Client: The target is a DUF302 domain-containing protein from Rhodobacterales: MVTRESPYSVLVTIDRLSQVVTEAGGRVFARIDHAQGARAVSMDLRPTELLIFGNPQLGTPVMQMSQTVGLDLPLRALAWEDEDGTVYLSHPRAEAIVFIHGIDPESEDVQRINTVVDNLISQALAEE

The starting nanobody, numbered sequentially along its chain, is: EVQLVESGGGLVQAGGSLRLSCVASGITLINGILAWYRQPPGNERDWVATILSGRTSYADSVKGRFTVSRDNAKNTLYLQMNSLEPEDTATYYCWDQKALIWGQGTLVTVSS

Modelled complex:
Amino acid sequence: MVTRESPYSVLVTIDRLSQVVTEAGGRVFARIDHAQGARAVSMDLRPTELLIFGNPQLGTPVMQMSQTVGLDLPLRALAWEDEDGTVYLSHPRAEAIVFIHGIDPESEDVQRINTVVDNLISQALAEE
Amino acid sequence: EVQLVESGGGLVQAGGSLRLSCVASGITLINGILAWYRQPPGNERDWVATILSGRTSYADSVKGRFTVSRDNAKNTLYLQMNSLEPEDTATYYCWDQKALIWGQGTLVTVSS
């Protein structure tokens, strides 16, 4: 798990990541606002939002090694606010994504996921 | 044939400057994420800088000293390296995220 501090709100963090994914040639599949889900059942949750995104060129080689990794794809990143109001952006490392599927975590196809995600996150969190 | 070719590396004294270039062929660099990485001798490849459109980001170790830029007309990515330190010694690689490819690298040696 990699967690980085965001200088933006949860909403803006996910908006920026969604825009960066699209600009980089990827696809956004879904946004899931967990705090909104909590409110729908009359419960409280600090801002928490998931982005689901991917690129078949990135994911297909890994699924060719084990189709079951499709259970843990496409990629995910979670923006969340702690009790002090600090916002974070968290995502799994590629090694963690493939771990239960018996795929070599050191393979180039697996490590390429980390390169792609690291650059997306860095751009989403960049200050202008 | 899609290729990235880095150039501009060499031997420089501490405190000096170099500008690296990464020229693409078979692909345009206009859209997408471009990045510089470096691999110090005997170590893993480390992230240096990323650019998307006009937005840039840098590793803490190079902030204020390095500048990444893009010249779309020349299909070239640049890394301006100032105030070089011996710890900056590495093979520098460019990365094109749209094509998921690395360049072949250019060696930078910073002597004390």

Consultant: The structures and the changes in binding described here are computed predictions, not measurements.

Client: What happens with phenylalanine in place of the nanobody's Gly32?

Consultant: The modelled interaction gets weaker. Gly32, in CDR1, only grazes the target's Glu23 and Ala24, and the mutant has no reliable bound position. There may be too little room for a ring beside that helix.

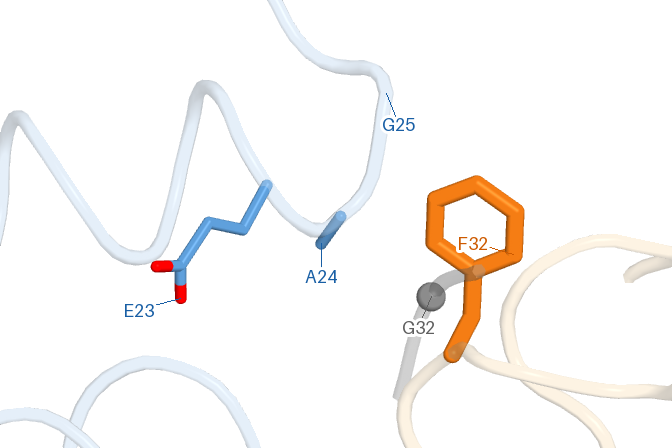
Phenylalanine in place of Gly32 near target Glu23 and Ala24, with the old residue gray, the new one orange and the target blue. In every panel, a dashed line is a polar contact in that particular model; a bond that most other predictions lack is treated as absent in the text.

Client: And tyrosine in place of Trp95, in CDR3?

Consultant: That makes the modelled interaction much weaker. Trp95 rests against the target's Arg112 and Thr115, whereas the mutant cannot be placed with confidence. A smaller ring with a polar tip probably covers this stretch of helix less well.

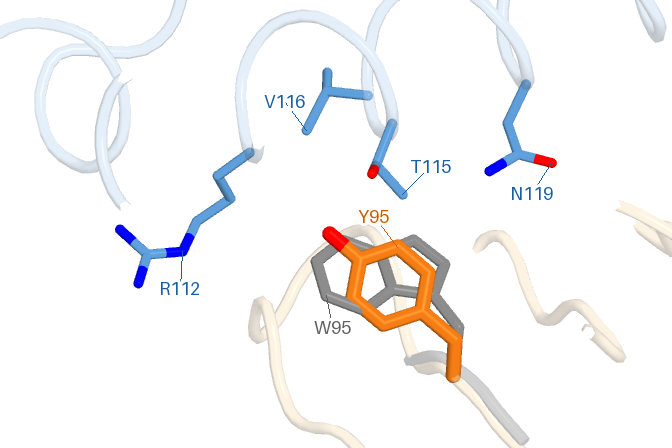
Tyrosine in place of Trp95, laid onto the reference pose, near target Arg112 and Thr115.

Client: What about serine in place of Thr50, isoleucine in place of Leu52 and tyrosine in place of Leu100?

Consultant: The modelled interaction is far weaker, and the binding geometry becomes uncertain. In CDR2, Thr50 hydrogen-bonds to the target's Asn119 and Gln123, while Leu52 lies against Val20, Glu23 and Gln123. Leu100, in CDR3, meets the target's Gln57 and Arg112. Any of the shape changes could be responsible.

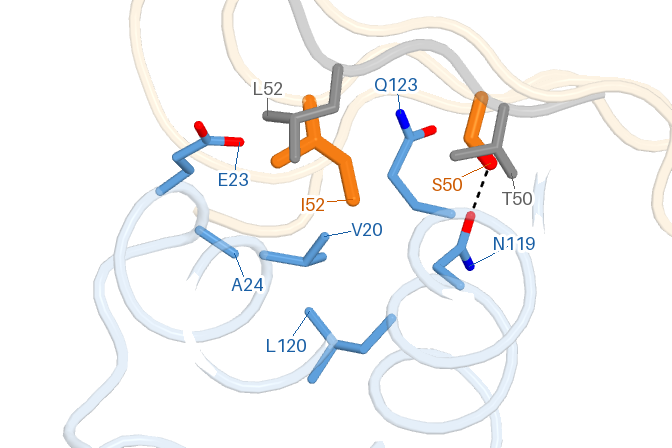
Serine in place of Thr50 and isoleucine in place of Leu52, near target Val20, Asn119 and Gln123.

Client: Suppose we put tyrosine in place of Arg55, in CDR2?

Consultant: The modelled interaction weakens sharply, leaving no dependable pose. Although it sits near the target's like-charged Arg16, Arg55 forms salt bridges with Glu23 and Glu128. Neutral tyrosine cannot pair with those acids in the same way, which likely explains the loss.

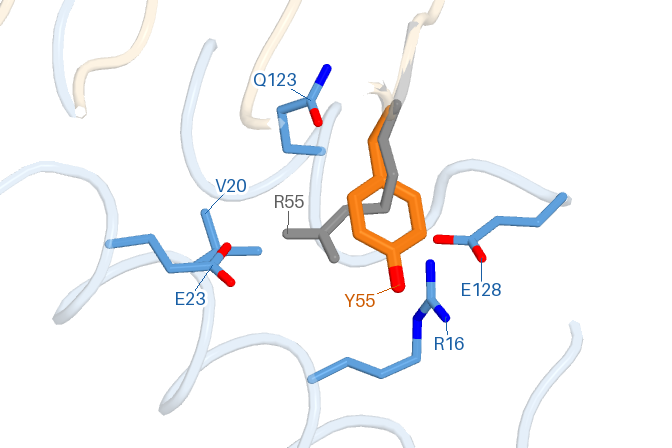
Tyrosine in place of Arg55, laid onto the reference pose, near target Arg16, Glu23 and Glu128.

Client: Next door, alanine in place of Thr56?

Consultant: The modelled interaction gets stronger, and this mutant becomes the reference. Thr56 only brushes the target's Gln123 and Ala126, and alanine just brushes Gln123, so the contacts don't explain the gain.

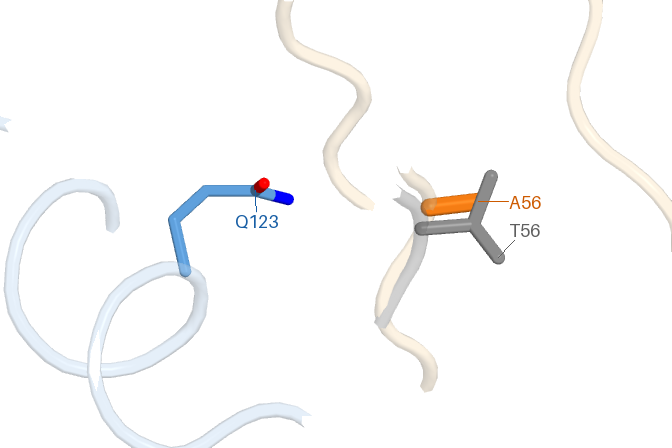
Alanine in place of Thr56, near target Gln123.

Client: How does threonine in place of the nanobody's Ser57 fare?

Consultant: It strengthens the modelled interaction and joins Ala56 in the reference. This CDR2 position trades a hydrogen bond to the target's Gln123 for one to Ser122. Nearby, Arg55 gains a hydrogen bond to Gln123 and a salt bridge to Glu128 that the previous reference lacks. The branched side chain may help seat the loop.

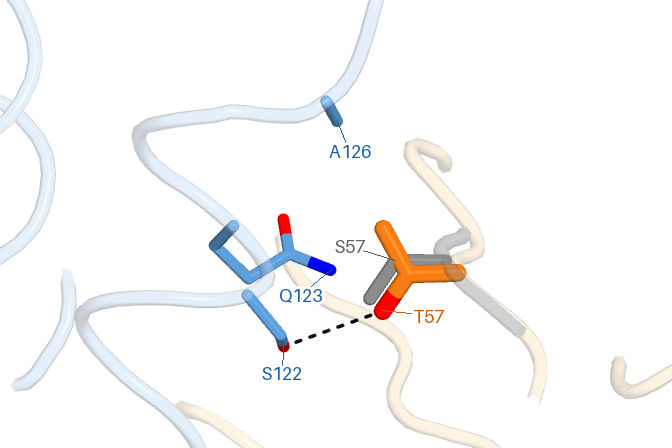
Threonine in place of Ser57, near target Ser122, Gln123 and Ala126.

Client: Leucine in place of Ile33, in CDR1?

Consultant: The modelled interaction is about the same, so the reference stands. Leucine keeps isoleucine's packing against the target's Ala24 and Asn119 but loses Leu120. Arg55's bridge to Glu128 and Gln97's hydrogen bond to Asn119 also disappear, at no apparent net cost.

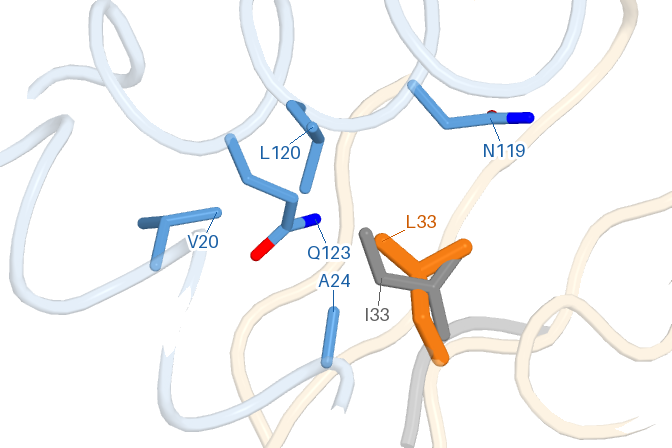
Leucine in place of Ile33, near target Ala24, Asn119 and Leu120.

Client: What about isoleucine in place of Gln97, in CDR3?

Consultant: A much weaker modelled interaction results, with no convincing placement. Gln97 lies against the target's Val116 and hydrogen-bonds to its backbone and to Asn119. Isoleucine's side chain cannot form such bonds, which may matter in these surroundings.

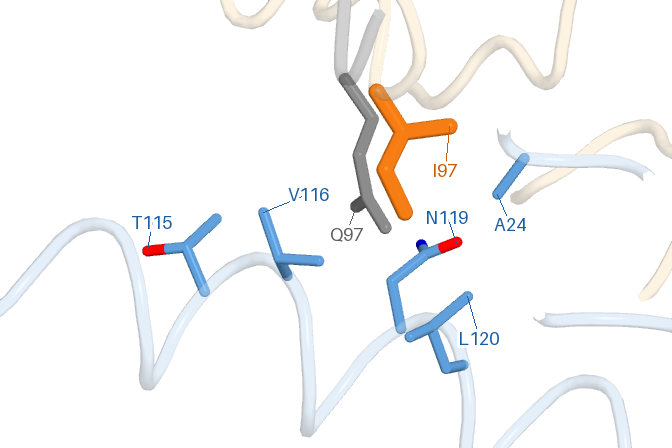
Isoleucine in place of Gln97, near target Val116 and Asn119.

Client: Now glycine in place of Ile30, threonine in place of Ala56 and leucine in place of Gln97?

Consultant: Together they weaken the modelled interaction greatly, and the pose is unresolved. Ile30, in CDR1, has no lasting target contact, and Ala56 hardly any. Losing Gln97's hydrogen bonds is a candidate cause, but this mutant cannot separate the mutations.

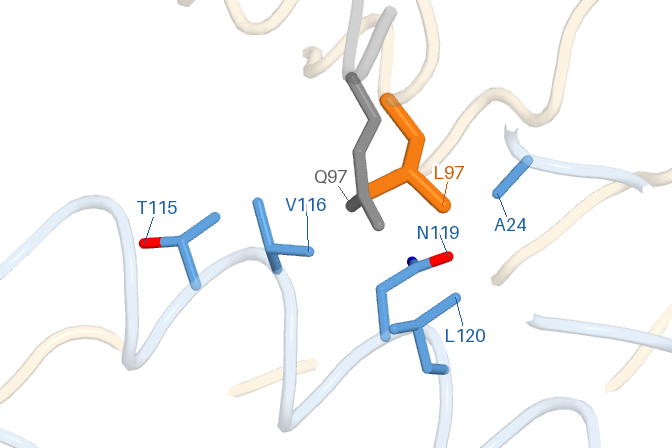
Leucine in place of Gln97, one of this mutant's mutations, near target Val116 and Asn119.

Client: And leucine in place of Gln97 alone?

Consultant: Again the modelled interaction is much weaker, without a trustworthy pose. This mutation is thus enough to do the damage in the current reference, perhaps because nothing makes up for glutamine's bonds to the target's Val116 and Asn119.

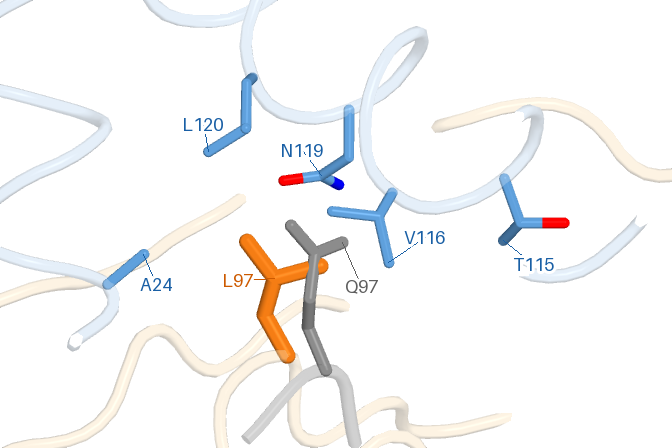
Leucine in place of Gln97, near target Thr115, Val116 and Asn119.

Client: What of leucine in place of Ile33, threonine in place of Ala56 and leucine in place of Gln97?

Consultant: The modelled interaction gets weaker, though less severely, and a pose is retained. Leu33 touches the target's Ala24, Asn119 and Leu120, as isoleucine does. Leu97 rests on Val116 without the hydrogen bonds, and Thr56 only skims Gln123. CDR2 packs more against Ala24 and Gln123, while Trp95 loses Arg112 and Leu100 loses the target's Leu58. Leu33 may be making Leu97 easier to accommodate.

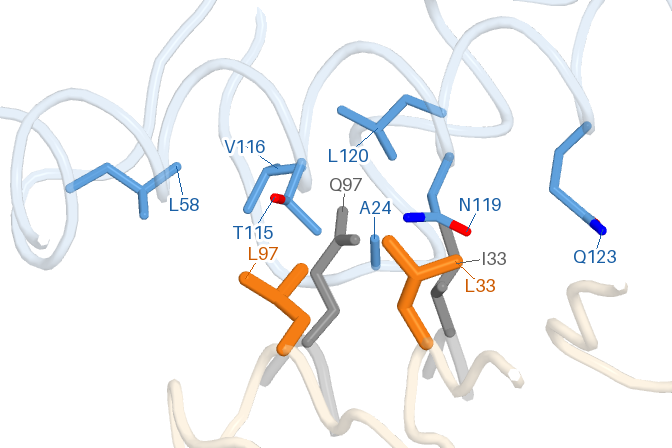
Leucine in place of both Ile33 and Gln97, near target Ala24, Val116, Asn119 and Leu120.

Client: How about lysine in place of Arg55, tyrosine in place of Thr57 and isoleucine in place of Leu100?

Consultant: The modelled interaction becomes far weaker, with no credible bound arrangement. Lysine keeps the charge but may not reproduce arginine's bonds to the target's Glu23, Gln123 and Glu128. Tyrosine adds bulk beside Ser122, and isoleucine reshapes the contact with the target's Gln57, Leu58 and Arg112. Their separate effects are unknown.

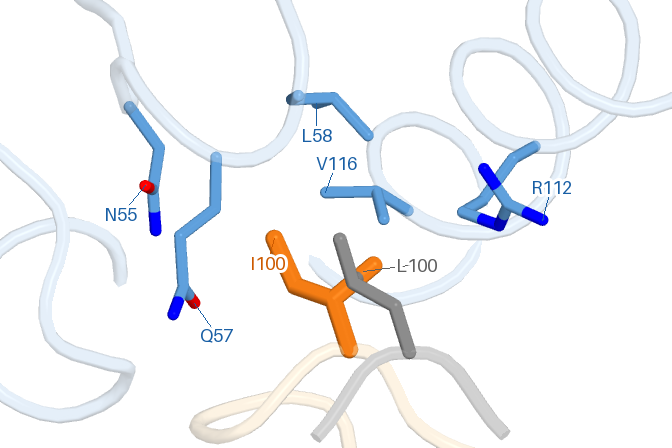
Isoleucine in place of Leu100, near target Gln57, Leu58 and Arg112.

Client: And glycine in place of Ile30, leucine in place of Ile33 and leucine in place of Gln97?

Consultant: This combination gives a stronger modelled interaction, and all three mutations enter the reference. Position 30 still makes no lasting contact. Leu33 meets the target's Ala24 and Asn119 but not Leu120, and Leu97 lies on Val116 without glutamine's hydrogen bonds. Leu52 gains packing on Ala24, as do Arg55 and Thr57 on Gln123, while Trp95 leaves Arg112.

Similar shifts appear in the weaker mutant with both leucines, so they don't account for the gain. That mutant has Ile30 and Thr56, so Gly30, Ala56 or both may make the difference. Leu97 holds a pose only alongside Leu33, suggesting that the fit of CDR3 depends on CDR1.

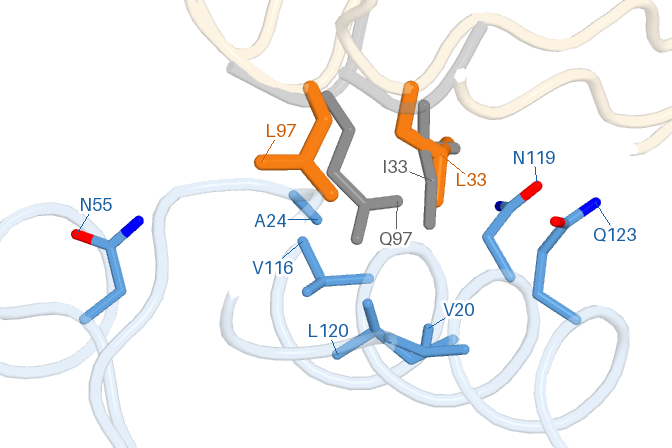
Leucine in place of both Ile33 and Gln97, near target Ala24, Val116 and Asn119.

Client: What happens with leucine in place of Arg55, asparagine in place of Ala56 and aspartate in place of Thr57?

Consultant: The modelled interaction weakens drastically, and the pose is in doubt. Arg55's salt bridges cannot survive, and Thr57, now hydrogen-bonded to the target's Ser122 and Gln123, gives way to an acid. Ala56 has little contact to lose. A more negative loop plausibly suits Glu23 and Glu128 poorly, though no single mutation can be blamed.

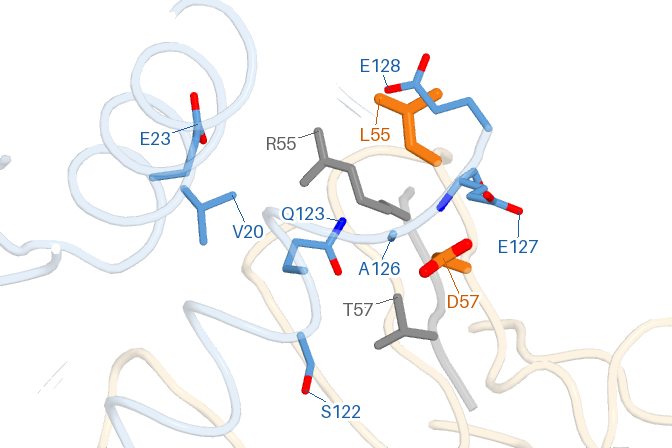
Leucine in place of Arg55 and aspartate in place of Thr57, near target Glu23, Ser122, Gln123 and Glu128.

Client: Valine in place of Thr57?

Consultant: There is little change in the modelled interaction, and the reference keeps threonine. Valine still packs against the target's Ser122 and Gln123, but gives up the hydrogen bonds and the contact with Ala126. The nanobody's Trp47 gains a hydrogen bond to Asn119, while Arg55 loses its bridge to Glu128. Since valine matches threonine and serine trails it, the branched shape seems more important than the hydroxyl.

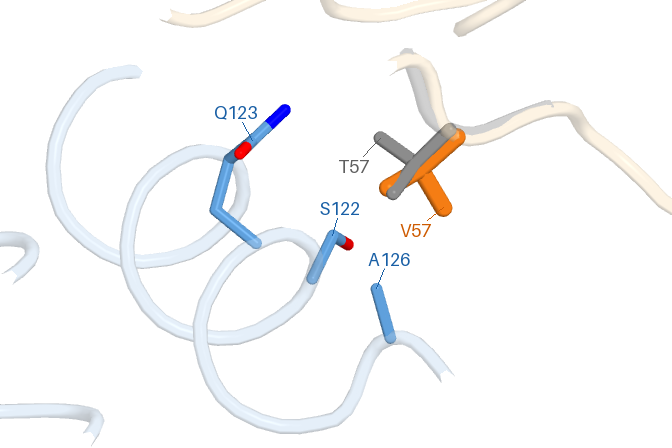
Valine in place of Thr57, near target Ser122, Gln123 and Ala126.

Client: Glutamine in place of Leu33?

Consultant: That leaves the modelled interaction much weaker, with no well-defined pose. Leu33 sits against the target's Ala24 and Asn119, close to Leu120. This largely nonpolar spot accepts isoleucine or leucine, and probably offers an amide too little to repay the loss of surrounding water.

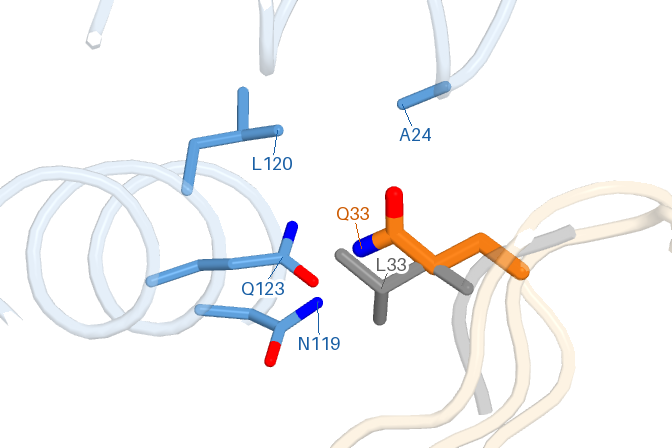
Glutamine in place of Leu33, near target Ala24, Asn119 and Leu120.

Client: And alanine in place of Leu97?

Consultant: The modelled interaction is essentially unchanged, so Leu97 stays. Alanine loses the contact with the target's Val116, while Leu33 picks up Leu120. Leucine's own packing therefore seems dispensable in this reference.

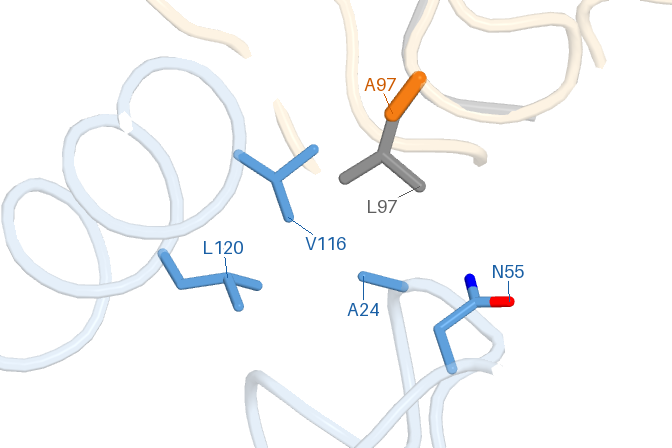
Alanine in place of Leu97, near target Val116 and Leu120.

Client: Which design comes out best overall?

Consultant: The one carrying Gly30, Leu33, Ala56, Thr57 and Leu97. Its modelled interaction is far stronger than the starting nanobody's, and its interface is confidently predicted. The sequence is: EVQLVESGGGLVQAGGSLRLSCVASGITLGNGLLAWYRQPPGNERDWVATILSGRATYADSVKGRFTVSRDNAKNTLYLQMNSLEPEDTATYYCWDLKALIWGQGTLVTVSS

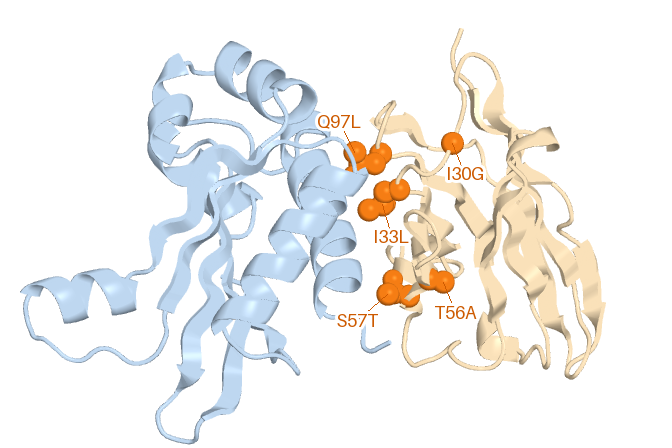
The final complex, with the target pale blue, the nanobody pale orange and the side chains that differ from the start as orange spheres.

Client: So what does this target want from a binder?

Consultant: The predictions favor covering the target's helix from Arg112 to Gln123, together with the neighboring Val20, Glu23 and Ala24. On the nanobody, they favor tryptophan at 95 against that helix, arginine at 55 for the target's acids, and leucine or isoleucine at 33, with leucine preferred once Gln97 is replaced. Position 57 suits a small branched residue, and 56 does better with alanine than threonine.

Framework residues Tyr37, Trp47 and Trp102 also line the interface, though none is varied. Thr50, bonded to the target's Asn119 and Gln123, and the packing residues Leu52 and Leu100 are reasonable to keep, but change only in combinations.

Position 97 depends on context: glutamine is favored with Ile33, while leucine or alanine serves alongside Gly30, Leu33 and Ala56. The predictions argue against a bulky ring at 32, a polar side chain at 33, tyrosine at 95 and removing the positive charge at 55.